# An antibody Fv against an archaeal methyltransferase domain

A surface rich in lysine and arginine poses a chemical problem: its charged groups are at home in water, and a binder that covers them must make up for the water it displaces. Here that surface belongs to an archaeal methylated-DNA-[protein]-cysteine S-methyltransferase DNA binding domain-containing protein. Every structure and binding outcome below is computed, and none is measured.

Target sequence: MKHKTQFERDVLVATYRIPKGKLSTYKRIAMKIGRPKAYRAVANALHKNPLWPIIPCHRVVSSDGSFSGPKKGANARRNSLEKEGIPIIDGKAKITSQTLF

Starting antibody Fv: VH: QVQLVQSGAEVKKPGASVKVSCKGSGYNFEFHDMHWVRQAPGQRLEWIGEIEVLVSEAYYNQKFKGRVTLTVDISASTAYMELSSLRSEDTAVYYCAREGLDSDPEPNTLVWGQGTLVTVSS VL: DVVMTQSPLSLPVTPGEPASISCRSSQSLVDYSGYNNLNWYLQKPGQSPQLLIYGASNRASGVPDRFSGSGSGTDFTLKISRVEAEDVGVYYCMQGFQWPLTFGQGTKVEIK

In silico complex, binder last:
């Protein structure tokens, strides 16, 4: 908390709000917190997330639906999101207007 | 290849409205934000706003909030910018610009349409 | 708003000689990941802007290697190692760090 930047806290708060059965993108989180091009930084902040699954970082994907980072972590996040009802097509989350938060 | 084709030049009187269209092709229209930028004669480029196409959610430069509306027609692969209560200082070339995905090799980048001259005169 | 300041605003150049354009932002453009949210665009006469450099230093696809970008934080530079006739136009830096997105004044490069 006292060693997290305001940017990191904003990312975690925005991610916390994503409901089960929905997803978001790093870009959309960046836009929601007023840093529209900072999606790499959003991804880094979520990589350091110490509060999974309370802060549901598995619900945040790249804009094409892909899961970033090393295969083991990416597979775990993909499986968690699929269990929540998001279709996975060719290894990518299916992003629709109904599921995008 | 990505292509953005805008509607033709417009001449308007003060107090009128203008609606500029921007048709995108060569990419998946609904997954890319569309930006709008203008350039008045002899002035710098000025960002008007952007729209998240898939959800039709727009974000505006506060300078234009209340006078500008960004919309999309996904089935027509077309974005629209409407500017109301026109003044002479709104005379400019208006550009649409498609933003690349965060997963693209060149993220954070814009591909621009050809521009639409809007002239506001009495 | 983030204010972007370019210099010079006018840059007459002899073909084959180098050119250098400065862009300064009123606040740092480095995000938490270390990425600089600074792009360079060229607007050739009668054309719309086209991307040259993204992330301060990365050449866009198809951009000749005579173009290079450098800098970090608040100070950025675009260099053209040997100016060619096709390089004339107005060069803009643009920040994407926060809304509203803002551009520099532009630097008009022309052949003298």
């Amino acid at each position: 908390m006292k060693h997290k930047t305001q940017f990191e806290r904003d990312v975690l708060v925005a991610t916390y709000r994503i409901p089960k059965g929905k997803l978001s993108t790093y870009k959309r989180i960046a836009m929601k917190i007023g840093r529209p091009k900072a999606y790499r930084a959003v991804a880094n902040a979520l990589h350091k997330n110490p509060l999974w699954p309370i802060i549901p970082c598995h619900r945040v994907v790249s804009s094409d639906g892909s899961f970033s980072g090393p295969k083991k972590g990416a597979n775990a996040r993909r499986n968690s999101l699929e269990k929540e009802g998001i279709p996975i097509i060719d290894g990518k989350a299916k992003i629709t207007s109904q599921t995008l938060f | 290849q990505v292509q953005l084709v805008q509607s033709g030049a417009e001449v308007k009187k003060p107090g009128a409205s203008v609606k500029v269209s921007c048709k995108g092709s060569g990419y998946n229209f609904e997954f890319h934000d569309m930006h709008w930028v203008r350039q008045a004669p002899g002035q710098r480029l000025e960002w008007i706003g952007e729209i998240e196409v898939l959800v039709s959610e727009a974000y505006y430069n506060q300078k234009f909030k209340g006078r500008v509306t960004l919309t999309v027609d996904i089935s027509a692969s077309t974005a629209y910018m409407e500017l109301s209560s026109l003044r002479s200082e709104d005379t400019a070339v208006y550009y649409c610009a498609r933003e690349g995905l965060d997963s693209d090799p060149e993220p954070n980048t814009l591909v621009w349409g050809q521009g639409t001259l809007v002239t506001v005169s009495s | 708003d983030v204010v972007m300041t370019q210099s010079p605003l006018s840059l007459p150049v002899t073909p084959g000689e180098p050119a250098s354009i400065s862009c300064r932002s009123s606040q740092s453009l480095v995000d938490y990941s270390g990425y600089n949210n600074l792009n360079w665009y060229l607007q050739k006469p009668g054309q719309s802007p086209q991307l040259l450099i993204y992330g301060a230093s990365n050449r866009a696809s198809g951009v000749p290697d005579r173009f290079s970008g450098s800098g970090s934080g608040t100070d950025f530079t675009l260099k053209i190692s040997r100016v060619e006739a096709e390089d004339v136009g107005v060069y803009y830096c643009m920040q994407g760090f926060q809304w509203p997105l803002t551009f520099g004044q532009g630097t008009k490069v022309e052949i003298k």

Binder residues are marked HC (heavy chain) or LC (light chain), and unmarked residues belong to the target. Numbering is sequential along each chain and follows no antibody scheme. Each candidate is made from the working design, the best so far, which at first is the starting Fv.

## CDR-L1 and the other binding loops

Q: Imagine a candidate that differs only by LC D31N and LC G96A. LC D31 rests against target A38 and A41, and LC G96 shares a backbone hydrogen bond with K37. How would its affinity compare?

A: Its predicted affinity is far lower, so the starting design stays. LC N31 keeps only A41, and LC A96 touches K37 without the hydrogen bond. Losing that bond, or a negative charge near a basic surface, may be responsible.

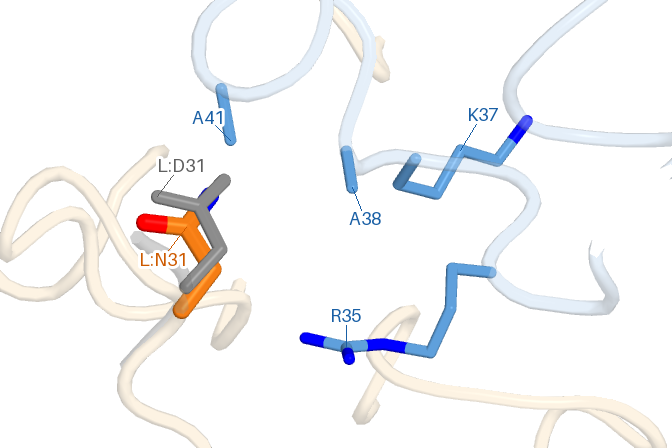
LC D31N beside target R35, K37, A38 and A41, with the old side chain gray, the new one orange and target residues blue. These views use one predicted model apiece and draw its polar contacts as dashes; only those that persist from model to model count as bonds in the text.

Q: HC E52 forms a salt bridge with target R28 and touches M31, while LC S33 lies against R40 and A41. Claim: HC E52Y with LC S33F makes a better binder. Agree or disagree?

A: Disagree; it is predicted to bind far worse and is dropped. The candidate cannot be placed reliably, so its contacts are unknown. Aromatic rings may crowd these sites, and tyrosine cannot supply the lost charge.

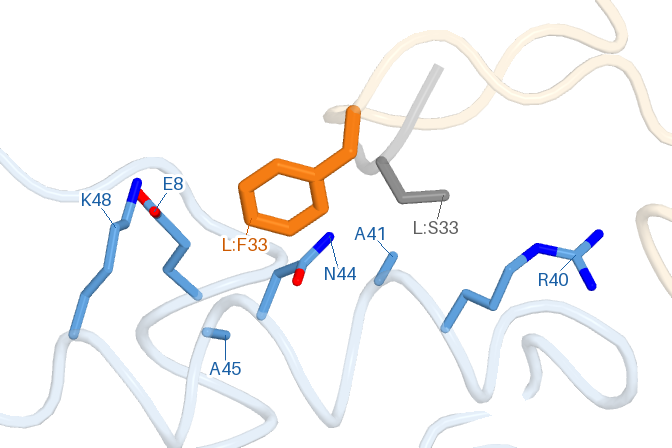
LC S33F with target R40, A41, N44 and their neighbours.

Q: HC H35 only grazes target K37, whereas HC D102 contacts Y39, S62 and S63 and hydrogen-bonds to the side chain and backbone of S63. Do HC H35Y and HC D102N disrupt association?

A: Yes, severely in the prediction, and neither is kept. No dependable arrangement emerges. Asparagine trades a charged acceptor for a neutral amide, which might suit the S63 loop poorly, but the bulky tyrosine could also be at fault.

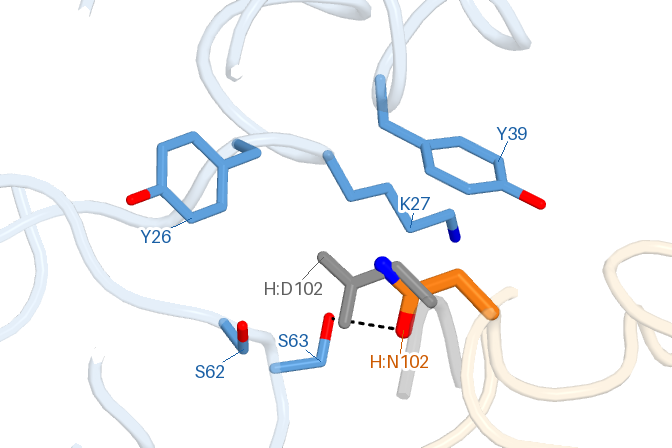
HC D102N among target Y26, K27, Y39, S62 and S63.

Q: LC S33 meets target R40 and A41, and LC Q98 brushes G34, R35 and P36. How should a candidate with LC S33T and LC Q98H rank against the working design?

A: Above it in predicted binding, so it becomes the working design. LC T33 sits against A41 and N44, and LC H98 hydrogen-bonds to R35. LC Y32 trades its hydrogen bond to E8 for bonds to N44 and the A41 backbone. A closer fit to the helix and the new bond to R35 may both contribute.

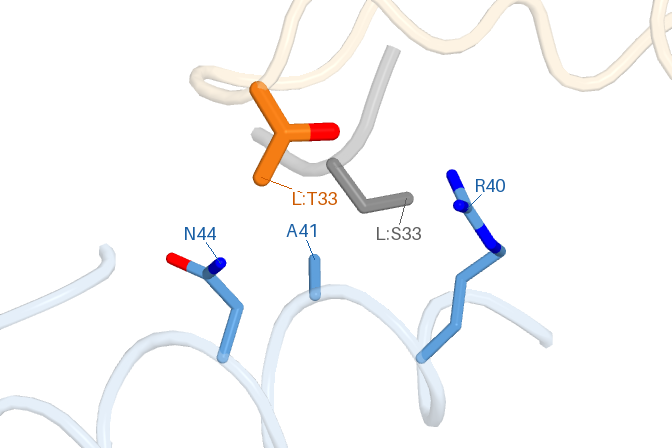
LC S33T next to target R40, A41 and N44.

## CDR-H3 and the light-chain contacts

Q: Picture the working design with HC Y59R and HC E99H. HC Y59 leans on target M31, while HC E99 forms salt bridges with K27 and K37 and a hydrogen bond with Y39. What happens to affinity?

A: Computed affinity falls sharply, and the candidate is discarded. Its placement is too uncertain to show contacts. Removing an acid and adding an arginine plausibly works against an already positive site.

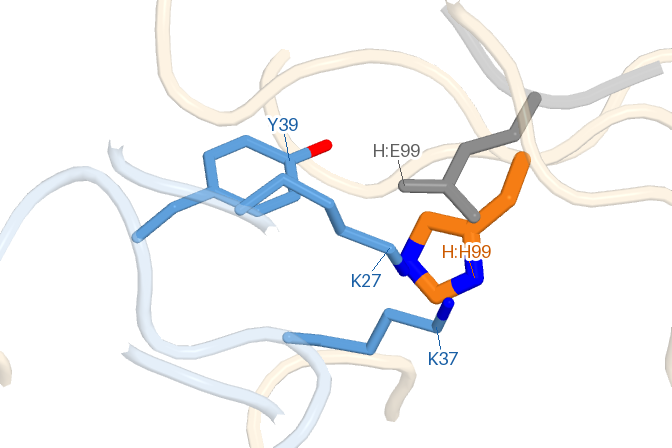
HC E99H, laid onto the earlier design's pose, with target K27, K37 and Y39.

Q: HC L101 touches target D64, and LC L101 touches K37. Claim: HC L101R with LC L101T improves binding. Agree or disagree?

A: Disagree; modelled binding is much worse, so both leucines stay. HC R101 lies against S63 and D64 without forming a salt bridge, and LC T101 has no lasting target contact. K37 also loses its salt bridge to HC E50 and its packing with HC E99, so a looser hold on this lysine is a possible cause.

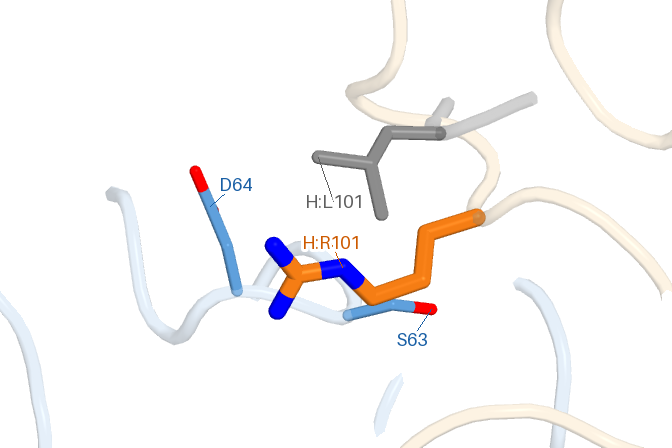
HC L101R near target S63 and D64.

Q: LC Y32 spreads across target F7, E8, A41, N44 and A45, hydrogen-bonding to N44 and the helix backbone. LC G96 bonds to the K37 backbone. Do LC Y32V and LC G96A disrupt association?

A: Yes, predicted association weakens, and the working design stands. LC V32 reaches only A41, LC A96 touches K37 without the backbone bond, and LC H98 loses its bond to R35. Valine lacks tyrosine's reach and hydroxyl, which probably accounts for part of the loss.

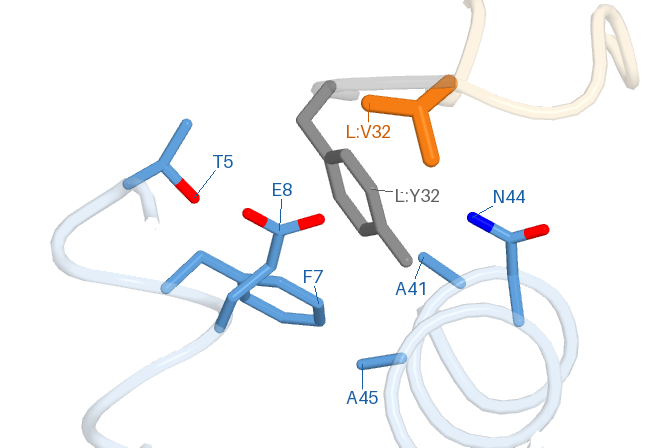
LC Y32V facing target F7, E8, A41, N44 and A45.

Q: HC D102 contacts target Y39 and S62 and bonds to the S63 backbone. HC N108 touches K37 and bonds to its backbone. Where does HC D102Y with HC N108Q rank?

A: Far below the working design in predicted binding, so it is set aside. There is no trustworthy model of its contacts. Both side chains grow, and this is another poor candidate lacking the HC D102 carboxylate, although that mutation is not tested alone.

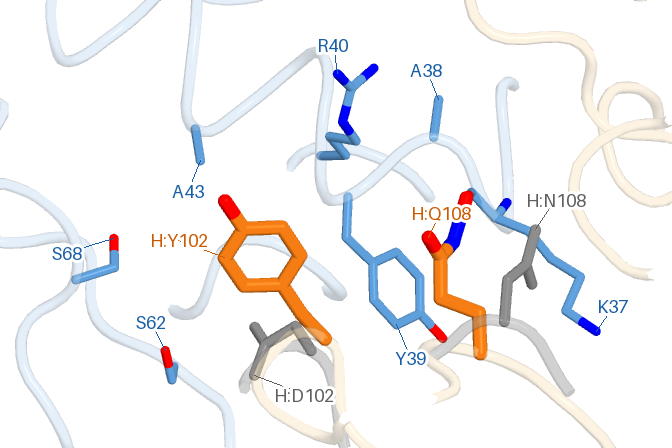
HC D102Y and HC N108Q with target residues including K37, Y39 and S62.

## Around the target's basic side chains

Q: Suppose the only mutations are HC N28D and LC T33S. HC N28 makes no consistent target contact, and LC T33 rests on A41 and N44. How would affinity compare?

A: It is expected to be far lower, and neither mutation is retained. HC D28 still makes no steady contact, while LC S33 returns to R40 and A41. HC E99 loses its K37 packing and Y39 bond, and LC Y32 leaves E8. Threonine's methyl may help seat the loop, but the contacts do not clearly explain so large a drop.

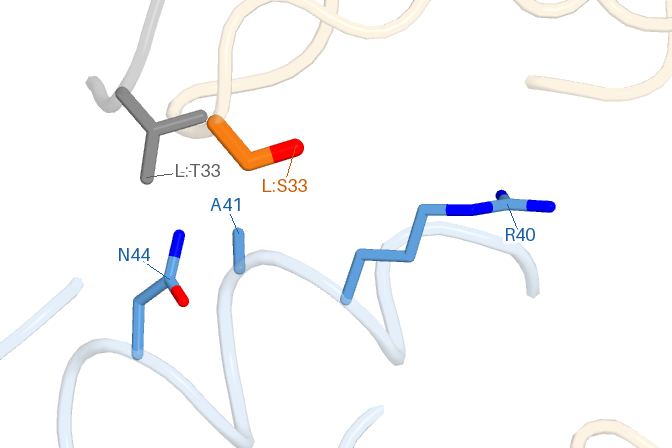
LC T33S alongside target R40, A41 and N44.

Q: LC Y35 lies against target R40, and LC G96 pairs with the K37 backbone. Claim: LC Y35F with LC G96R binds better. Agree or disagree?

A: Disagree; the prediction is far worse, and the candidate is dropped. LC F35 still meets R40. LC R96 keeps the backbone bond but brings a positive charge close to K37, which loses packing with HC N108 and LC L101. Repulsion is a likely contributor.

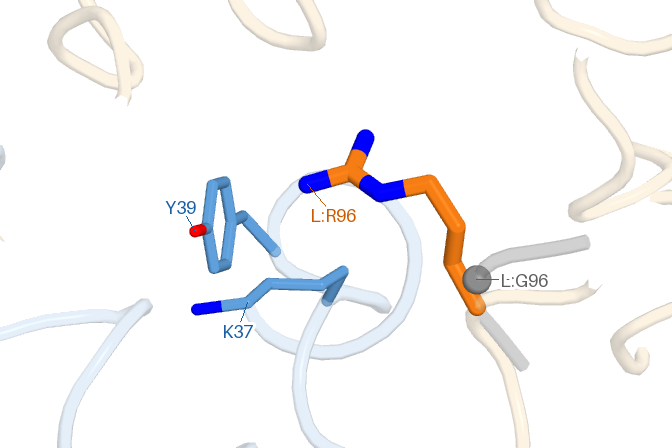
LC G96R beside target K37 and Y39.

Q: HC D33 forms a salt bridge with target K27, and HC P107 touches Y39 and hydrogen-bonds to it through the backbone. Do HC D33N and HC P107W disrupt association?

A: No, predicted association is about the same, and the working design is unchanged. HC N33 only skims the target, while HC W107 covers Y39 and R40. HC D102 and HC D104 gain backbone hydrogen bonds with R40, so new contacts may offset the lost salt bridge.

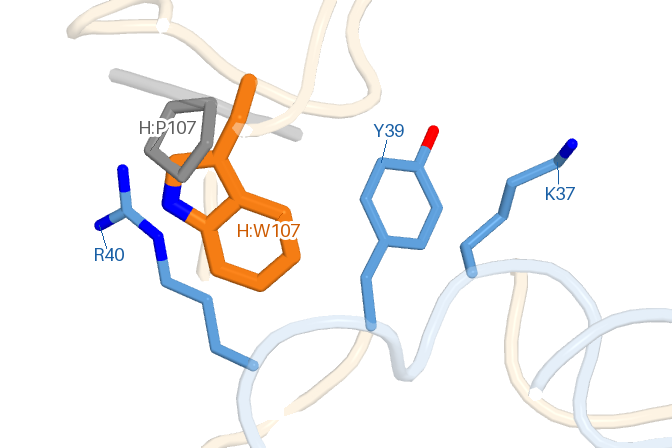
HC P107W with target K37, Y39 and R40.

Q: HC E50 pairs with the charges of target K27 and K37 and touches M31, while HC P107 sits on Y39. How should HC E50Y with HC P107I rank?

A: Far below the working design in computed binding, so it is not kept. HC Y50 retains M31 but forms no salt bridges, and HC I107 meets R40 in place of Y39. Depriving the lysines of an acidic partner seems the likeliest cost.

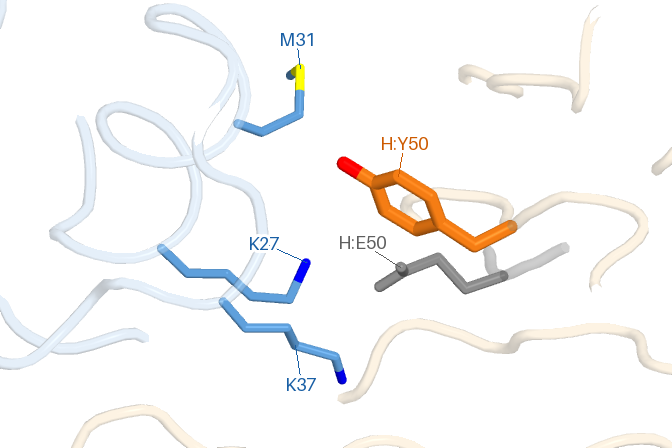
HC E50Y near target K27, M31 and K37.

Q: Imagine HC E57D together with LC G96A. HC E57 forms a salt bridge with target R28, and LC G96 has its backbone bond to K37. How would affinity compare?

A: Predicted affinity is roughly unchanged, and the working design stays. HC D57 still reaches R28, and LC A96 touches K37 with the backbone bond intact. Alanine thus appears tolerable here, which hints that its partner mutations weigh on the earlier candidates that carry it.

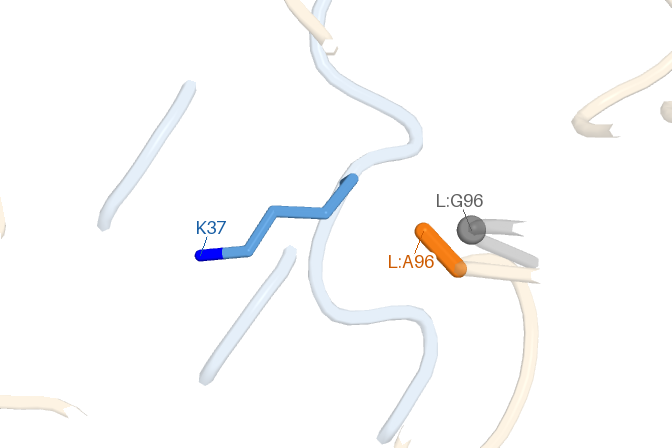
LC G96A next to target K37.

## Where CDR-H3 meets the light chain

Q: HC N108 touches target K37, and both it and LC G96 bond to that lysine's backbone. Claim: HC N108M with LC G96S makes a better binder. Agree or disagree?

A: Agree, it is predicted to bind better and becomes the working design. HC M108 gives up the hydrogen bond but lies against K37, while LC S96 keeps its backbone bond and adds packing. HC D102 gains a bond to the Y26 backbone, though HC E99 loses its salt bridge to K27. Snugger packing around the hydrocarbon stem of K37 may explain the gain.

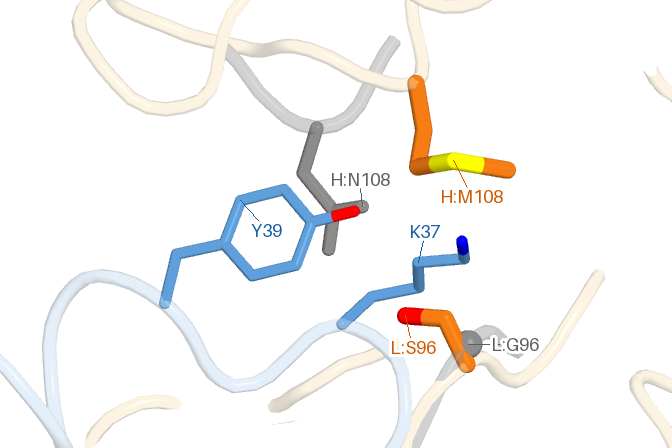
LC G96S and HC N108M with target K37 and Y39.

Q: LC F97 rests on target R35 and A38, and LC W99 covers M31, G34 and P36. Do LC F97E and LC W99N disrupt association?

A: Yes, modelled association is weaker, so both aromatics stay. LC E97 gains a salt bridge with R35, but LC N99 reaches only P36. The new charge pair apparently cannot repay the lost aromatic surface.

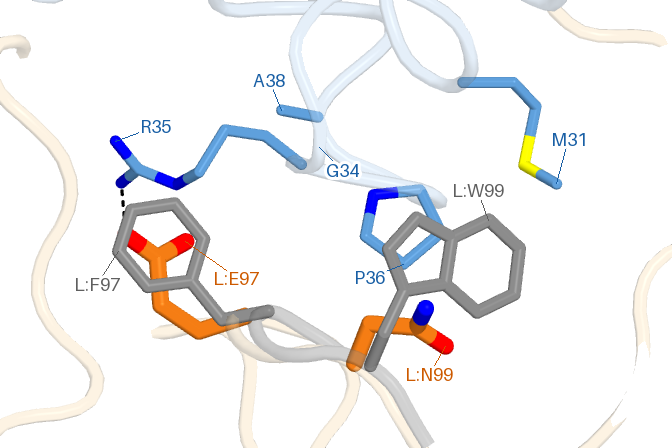
LC W99N and LC F97E against target M31, G34, R35, P36 and A38.

Q: HC P107 leans on target Y39, and LC N37 scarcely reaches K37 and A38. Where does HC P107G with LC N37L rank against the working design?

A: Above it in predicted binding, and both mutations are kept. LC L37 settles against K37 and A38, while HC G107 only brushes Y39 and R40. HC D33 gains a salt bridge to K37, and HC M108 a backbone hydrogen bond with Y39. Leucine may enclose the lysine while glycine lets the loop adjust, but their contributions are not separated.

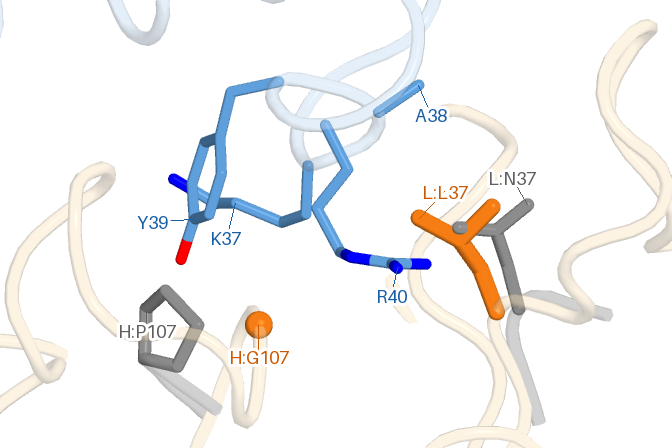
LC N37L and HC P107G around target K37, A38, Y39 and R40.

## The whole interface

The overall best design carries HC P107G, HC N108M, LC S33T, LC N37L, LC G96S and LC Q98H. It is predicted to bind far better than the starting Fv, and its interface is modelled with confidence.

Final sequence: VH: QVQLVQSGAEVKKPGASVKVSCKGSGYNFEFHDMHWVRQAPGQRLEWIGEIEVLVSEAYYNQKFKGRVTLTVDISASTAYMELSSLRSEDTAVYYCAREGLDSDPEGMTLVWGQGTLVTVSS VL: DVVMTQSPLSLPVTPGEPASISCRSSQSLVDYTGYNLLNWYLQKPGQSPQLLIYGASNRASGVPDRFSGSGSGTDFTLKISRVEAEDVGVYYCMQSFHWPLTFGQGTKVEIK

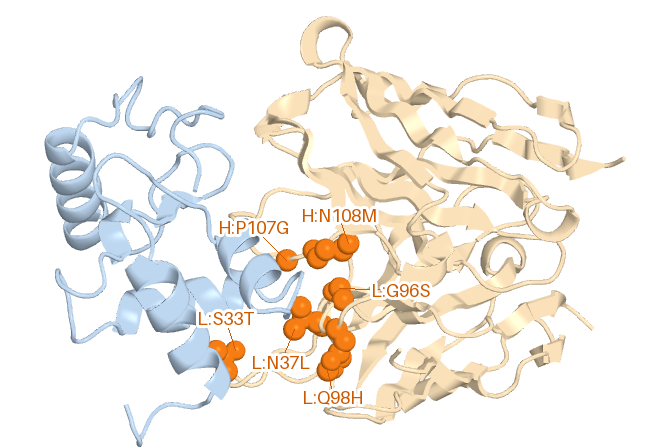
The final complex, with the target pale blue, the binder pale orange and side chains that differ from the start as orange spheres.

The predictions favor a binder that meets every part of target K37: acids at HC 33, HC 50 and HC 99 for its charge, methionine at HC 108 and leucine at LC 37 for nonpolar packing, and a small residue such as serine at LC 96 for its backbone. The best design also has acids at HC 52 and HC 57 facing R28, and aspartate at HC 102 bonding to S63 and the backbone of Y26 and K27.

Elsewhere on the light chain, the predictions favor tyrosine at LC 32 and threonine at LC 33 against the helix bearing A41 and N44, aromatics at LC 97 and LC 99, and histidine at LC 98 for R35. Because mutations come in pairs, each preference is an inference. The predictions discourage replacing interface acids with aromatic rings, putting positive charge beside K37, and exchanging broad aromatic contacts for small side chains.